The target was the ribonuclease P protein component.

Target sequence: MGGAPARLKTRRDFLRVAGTRRKWVTPGFILQIAPNPAAAPAPADGPASPAAAGSSDSDTAGLRVGFTTSRKVGNAVKRNRARRRLRAVADQVMPQHAKPGYDYVLIGRADATVSLPFDQMLHDLRWALKRLGALRGSDGNGNKVGQS

Starting minibinder sequence: QEYSEEAEEEWEESIERAIFLHPILKRMVLRMADEGVSDEEISRRVNRFLKRYFRRRKAPVGLLGMTFYLKDGSQFDIEYRGNQ

The predicted pose of the binder on its target:
């Protein structure tokens, strides 16, 4: 709860993210992103807007993460294991490294999602964020999102 | 209102195409790396293959690239250039 990103839960939001053209495939999962339509920061930096400055979601405002699996990931036990593992990976990476203002979906693959080394999954998620332009501090913006 | 069964089906098919494609490309990349082909030439050959492959098949929507690991553990990325 404290540092974990908000969950992306509705099928409408999953489909909106799927409708973007931005995905990256890793050995253990697919990462998709789309801008969060509800999370636009105030025109003055988010923290510079007094209402947003103390918000618990100022750094994670509009950062929502969904987890699902492809149809090819076997039975419910395997699918639940994959989602649980992806959530653990995302909980360690996304709060510190993912740009706010986006919705993200991690999609589990067959056995690789549960069998690959956890450290490789952490690295691959940071790398996928970089390749999709959603890694904090990697796009030439030295400020936080809208913050000076 | 934004949900449709067609959009959901399209998403599932696109995801399945990307998942199916990854091991095909992995095998190509590993073989060429074992043969000593340079990273730049591997990327060129993979993108040429993808151009032919998608002549008769839909490309995964919004695919920008894929990550693979070689036998020695080193990372290799393929950027998909058909979206340019």
């Amino acid at each position: 709860m404290g540092g974990a990103p908000a969950r992306l839960k509705t099928r409408r939001d999953f489909l909106r993210v799927a409708g973007t053209r931005r995905k990256w495939v890793t050995p253990g999962f697919i990462l998709q992103i789309a801008p969060n339509p509800a999370a636009a920061p105030a025109p003055a930096d988010g923290p510079a807007s007094p209402a947003a400055a103390g918000s618990s979601d100022s750094d994670t405002a509009g950062l929502r993460v969904g987890f699902t699996t492809s149809r090819k990931v076997g039975n419910a036990v395997k699918r639940n294991r994959a989602r649980r593992r992806l959530r653990a990976v995302a909980d360690q990476v996304m709060p510190q490294h993912a740009k706010p203002g986006y919705d993200y979906v991690l999609i589990g693959r067959a056995d690789a999602t549960v069998s690959l080394p956890f450290d490789q999954m952490l690295h691959d998620l940071r790398w996928a964020l970089k390749r999709l332009g959603a890694l904090r501090g990697s796009d030439g913006n030295g400020n936080k999102v809208g913050q000076s | 209102q934004e949900y449709s069964e067609e959009a959901e089906e399209e998403w599932e098919e696109s995801i399945e195409r990307a998942i199916f494609l990854h091991p095909i490309l992995k095998r190509m990349v590993l073989r060429m790396a074992d043969e000593g082909v340079s990273d730049e030439e591997i990327s060129r050959r993979v993108n040429r293959f993808l151009k032919r492959y998608f002549r008769r098949r839909k490309a995964p929507v919004g695919l920008l690239g894929m990550t693979f690991y070689l036998k020695d553990g080193s990372q290799f990325d393929i950027e998909y250039r058909g979206n340019q």

All structures were predicted, and every binding outcome was inferred from them rather than measured.

With E8D+K51R, binding was expected to decrease relative to the starting design, which remained the parent sequence. Binder Glu8, in the first helix, had formed a salt bridge with target Arg11 and rested against target Leu15. The shorter Asp8 lost the bridge and only grazed that leucine, which binder Tyr3 also left. Binder position 51 had no stable contact before or after, making Asp8 the likelier cause.

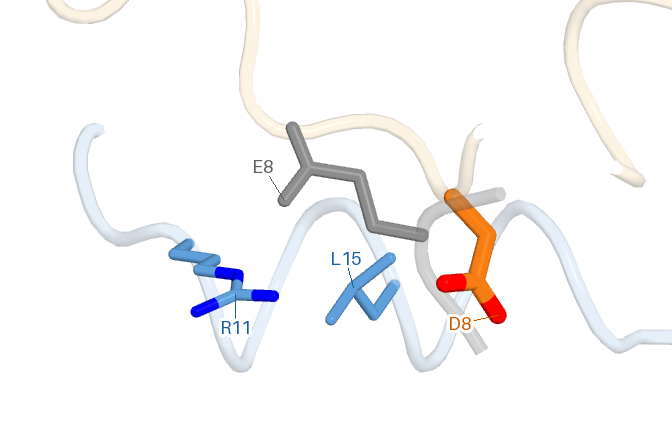
E8D is shown with the old side chain in gray, the new one in orange, and target Arg11 and Leu15 in blue. Here and below, any dashes link polar atoms that lie close in one sampled model; a bond that most other predictions lack is treated as absent in the text.

The G65E+I78F mutant was predicted to engage the target far less strongly than the parent sequence and was discarded. Binder Gly65, in the first strand, had paired its backbone with target Val25, while binder Ile78, in the second, only brushed target Trp24. The mutant could not be placed reliably on the target. A side chain at position 65 may have obstructed strand pairing, although the phenylalanine could also have contributed.

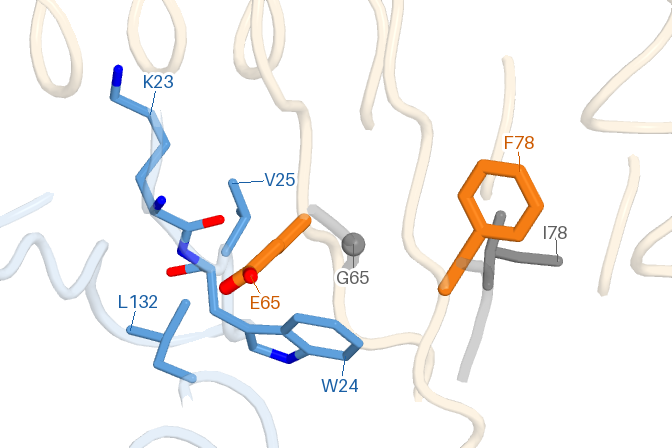
G65E+I78F is overlaid on the parent pose beside target Lys23, Trp24, Val25 and Leu132.

When G62E was put into the binder, predicted affinity rose sharply, and this mutant became the parent sequence. In the loop before the first strand, binder Gly62 had bonded to the backbone of target Lys23. Glu62 instead bonded to the backbone of target Arg21 and lay against target Arg21 and Arg22. Binder Pro60 and Leu63 gained contacts with these arginines, while binder Val61 and Leu64 lost their bonds to target Lys23. The gain plausibly came from this shifted pairing.

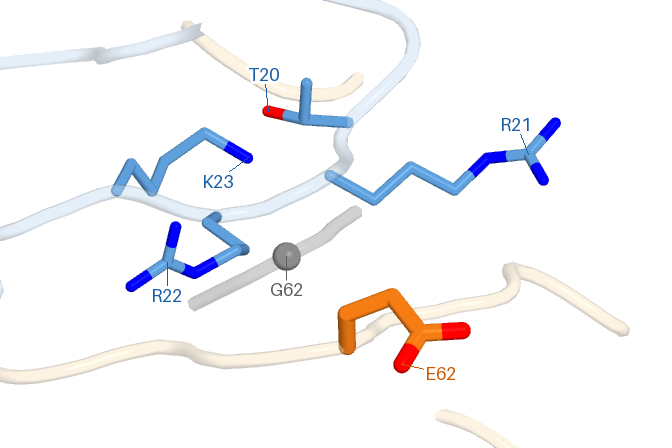
G62E is shown with target Thr20, Arg21, Arg22 and Lys23.

W11N+L64Y greatly worsened modelled binding and was not kept. Binder Trp11, in the first helix, had contacted target Phe14, Leu15, Ala18 and Thr68 and hydrogen-bonded to target Gln32; the small, polar Asn11 reached only the alanine. Binder Tyr64 touched target Lys23 as leucine had, and binder Glu62 traded its backbone bond to target Arg21 for a salt bridge with that lysine. Lost aromatic packing was a likely cause, though the replacements were not separated.

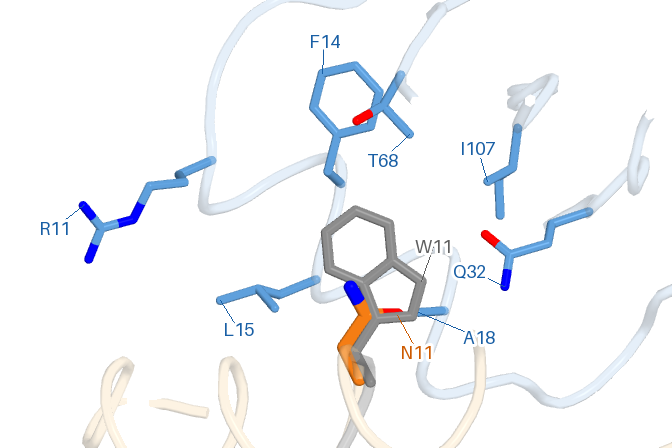
W11N is shown with target residues including Phe14, Leu15, Ala18, Gln32 and Thr68.

E16D+T67K seemed to diminish predicted affinity severely and was dropped. Binder Glu16, in the first helix, had lain against target Lys72, and binder Thr67, in the first strand, had hydrogen-bonded to target Trp24 and the backbone of target Val25. No dependable binding mode emerged for the mutant. A long, charged lysine may have disrupted the paired strand, but either replacement could have been responsible.

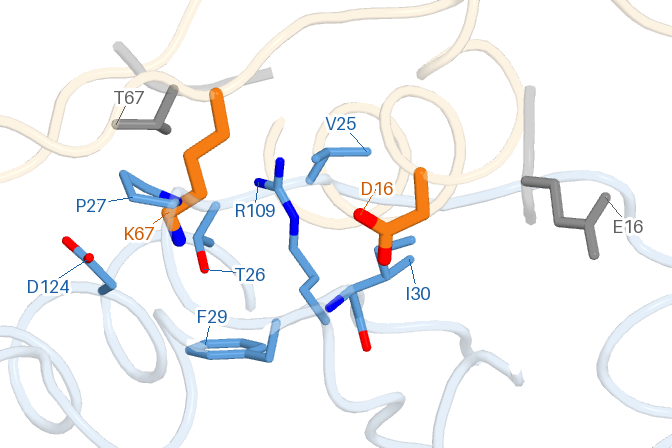
E16D+T67K is overlaid on the parent pose near target Val25, Pro27, Ile30 and Arg109.

E79P fell far below the parent sequence in computed binding and was rejected. Binder Glu79, in the second strand, had formed a salt bridge with target Arg131, whereas Pro79 only skimmed that residue and target Trp24. Binder Pro60, Glu62 and Leu63 also lost interactions with target Arg21. Proline lacks a backbone hydrogen-bond donor, so it may have distorted the sheet as well as removing the charge.

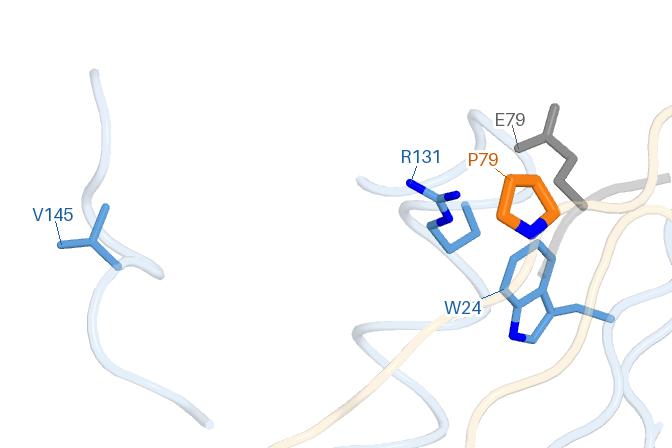
E79P is shown with target Trp24, Arg131 and Val145.

With P23R+L30R, binding was expected to increase, and both first-helix replacements entered the parent sequence. Binder Pro23 had scarcely reached target Arg109, and its successor brought a like charge close to it. Binder position 30 made no lasting contact in either form. Elsewhere, binder Glu12 regained packing against target Arg71, and binder Tyr69 lost a hydrogen bond to target His123. These contacts did not readily explain the gain.

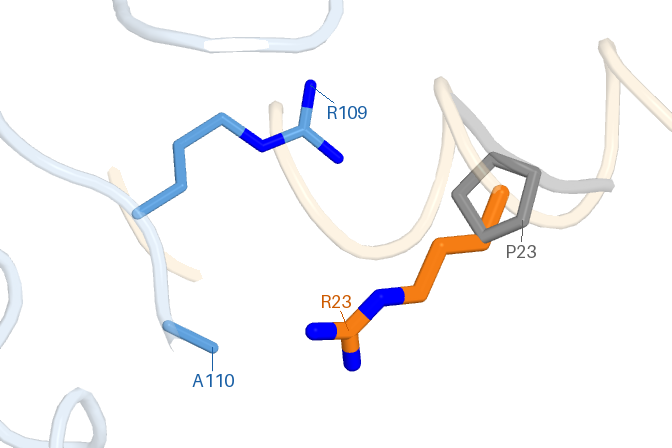
P23R is shown with target Arg109 and Ala110.

The S14E+L63E mutant was predicted to engage the target about as strongly as the parent sequence, which was retained. Binder Ser14, in the first helix, had only grazed target Lys23, whereas Glu14 formed salt bridges with target Arg21 and Lys23. Binder Glu63 kept the leucine's backbone bonds and added a bridge to target Arg22. The cost of stripping water from these charges may have offset their attraction.

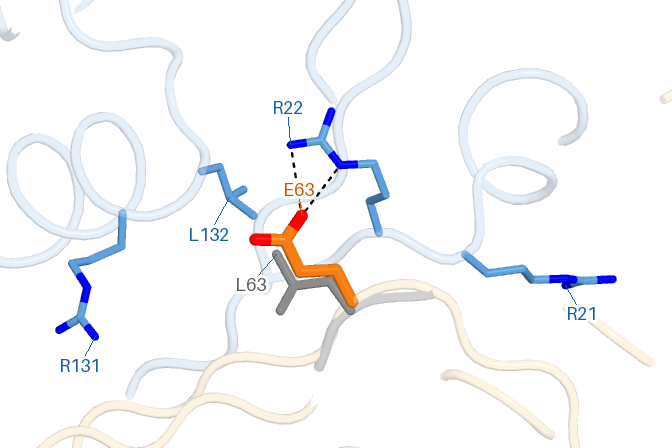
L63E is shown with target Arg21, Arg22, Arg131 and Leu132.

When I19V was put into the binder, predicted affinity held, and the parent sequence was unchanged. Binder Ile19, in the first helix, had contacted target Ile30 and Arg109, while the smaller Val19 reached only the arginine. Binder Trp11 also exchanged target Phe14 and Gln32 for target Ile107, suggesting that this helical face tolerated some repacking.

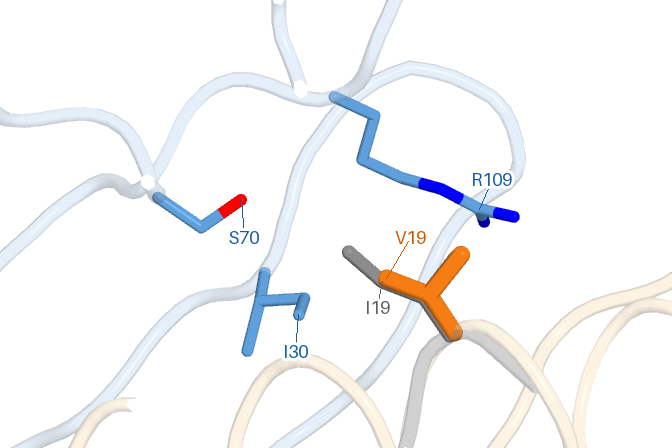
I19V is shown with target Ile30, Ser70 and Arg109.

E8D+P60D left modelled binding essentially alone and was not adopted. This time binder Asp8 preserved the salt bridge with target Arg11, and binder Asp60, in the loop, lay against target Arg21 as proline had. The shorter acid at position 8 was therefore not always a liability.

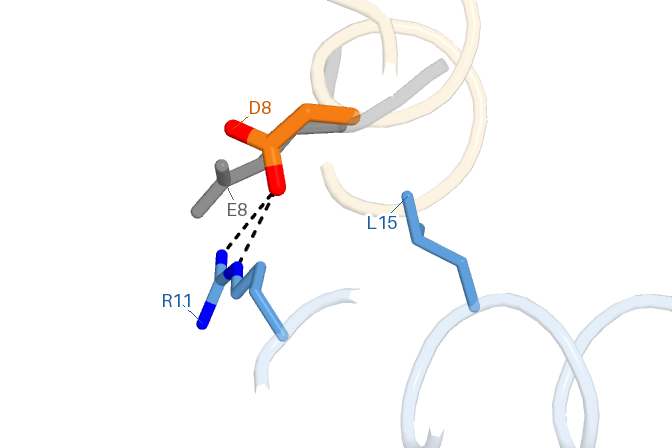
E8D is shown with target Arg11 and Leu15.

W11Y seemed to leave predicted affinity intact but was not carried forward. Binder Tyr11 kept the tryptophan's contacts with target Arg11, Leu15 and Ala18 and lost those with target Phe14, Gln32 and Thr68. A smaller aromatic ring apparently sufficed, perhaps helped by new polar links from binder Glu12 and Ser14 to target Arg11 and Lys23, respectively.

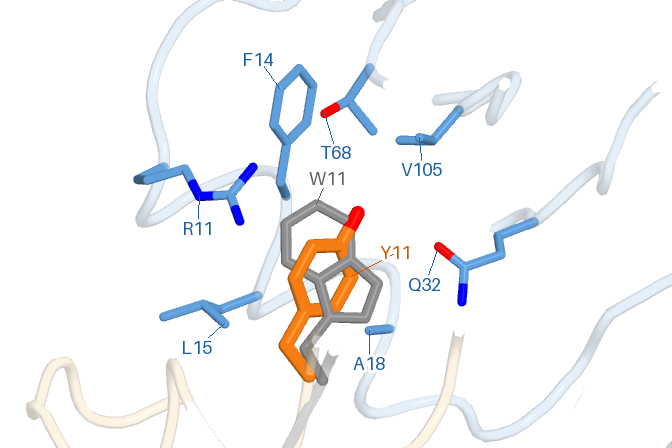
W11Y is shown with target residues including Arg11, Phe14, Leu15, Ala18 and Gln32.

Y3E+W11Y roughly matched the parent sequence in computed binding and did not replace it. Binder Tyr3, in the N-terminal loop, had rested on target Arg11 and Leu15, whereas Glu3 made no persistent contact. Binder Tyr11 still covered target Leu15 and Ala18, so the terminal contact appeared dispensable.

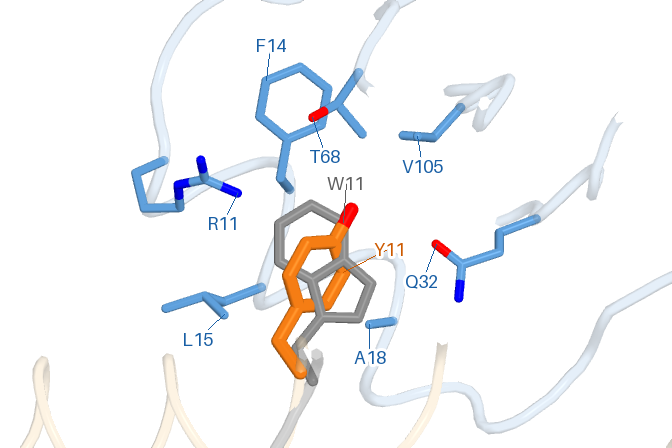
W11Y is shown near target Phe14, Leu15, Ala18, Gln32 and Thr68.

With R23S, binding was expected to stay level, and the parent sequence was kept. Binder Ser23 made only marginal contact with target Arg109, removing the like-charge pairing without benefit. The earlier gain from P23R+L30R thus probably did not require arginine at position 23; it may have come from removing a helix-straining proline or from binder Arg30.

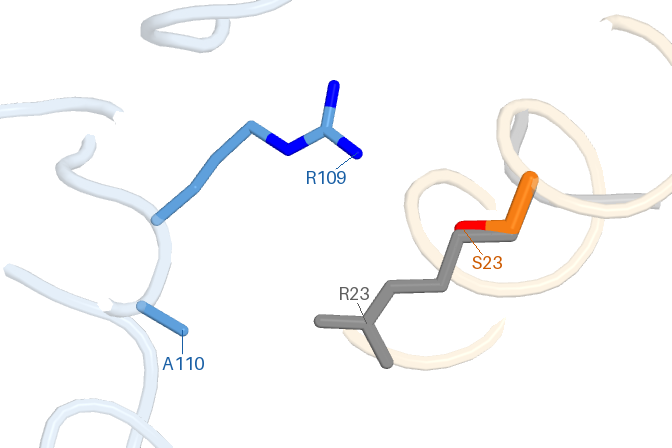
R23S is shown with target Arg109 and Ala110.

The E12K+L64M mutant was predicted to engage the target about as strongly as the parent sequence and was set aside. Charge reversal at binder position 12 removed the salt bridge with target Arg71. Where binder Leu64 had leaned on target Lys23, Met64 bonded to its backbone and contacted target Arg22 and Leu132, while binder Glu62 lost its backbone bond to target Arg21. Gains and losses may have cancelled.

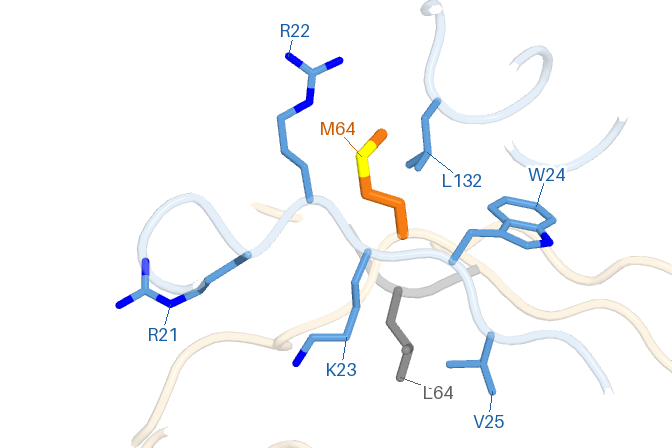
L64M is shown with target Arg21 through Val25 and Leu132.

When E62M+D77Q was put into the binder, predicted affinity held, and neither replacement was retained. Binder Met62 lost contact with target Arg22 but kept the backbone bond and packing with target Arg21, suggesting that the benefit of G62E did not depend on charge. In the second strand, binder Gln77 lost the aspartate's contacts with target Trp127 and met target Arg131 through a hydrogen bond instead of a salt bridge.

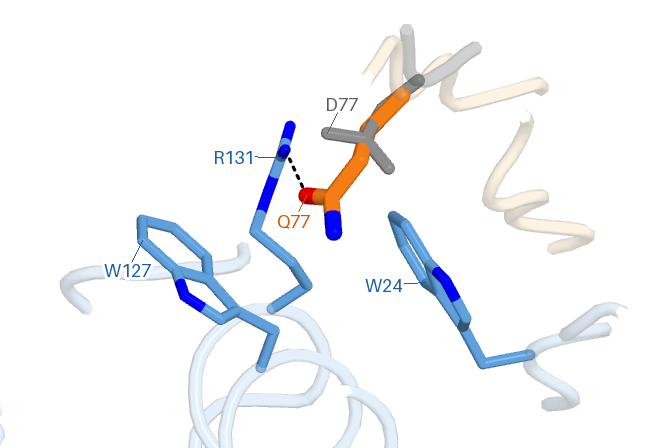
D77Q is shown with target Trp24, Trp127 and Arg131.

D77L left modelled binding about the same and was not kept. Binder Asp77 had hydrogen-bonded to target Trp127 and formed a salt bridge with target Arg131. Leu77 could do neither but nestled against both and against target Trp24, so nonpolar packing may have compensated.

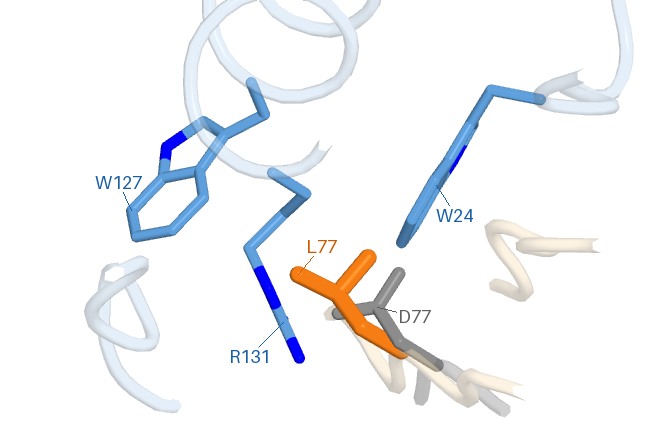
D77L is shown with target Trp24, Trp127 and Arg131.

The best design overall carried P23R+L30R+G62E. Its interface was modelled with confidence, and it was predicted to bind far better than the starting design.

Final sequence: QEYSEEAEEEWEESIERAIFLHRILKRMVRRMADEGVSDEEISRRVNRFLKRYFRRRKAPVELLGMTFYLKDGSQFDIEYRGNQ

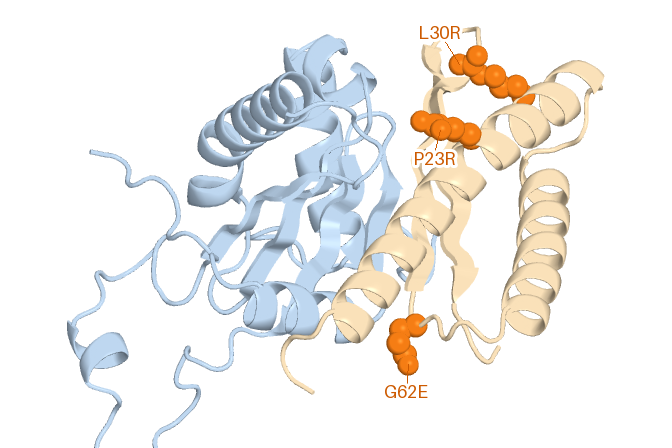
The final complex is shown with the target in pale blue, the binder in pale orange and the side chains of P23R+L30R+G62E as orange spheres.

Overall, the predictions favored a binder whose residues 62 to 67 paired with the target backbone from Arg21 to Val25. The largest gain came from replacing binder Gly62 with glutamate, although methionine also served in a double mutant. On the binder's first helix, they favored an aromatic residue at position 11 against target Leu15 and Ala18, with aliphatic residues at 15 and 19 near target Ile30 and Arg109. Arginine or serine suited binder position 23 when paired with binder Arg30. On the binder's second strand, glutamate at 79 faced target Arg131, while position 77 accepted acidic, amide or aliphatic side chains.

Extra salt bridges to target Arg21, Arg22 and Lys23 brought no predicted gain. The predictions disfavored proline at binder position 79, as well as mutants with a small polar residue at 11 or a long charged one at 65 or 67, although those three were each tested only alongside another replacement.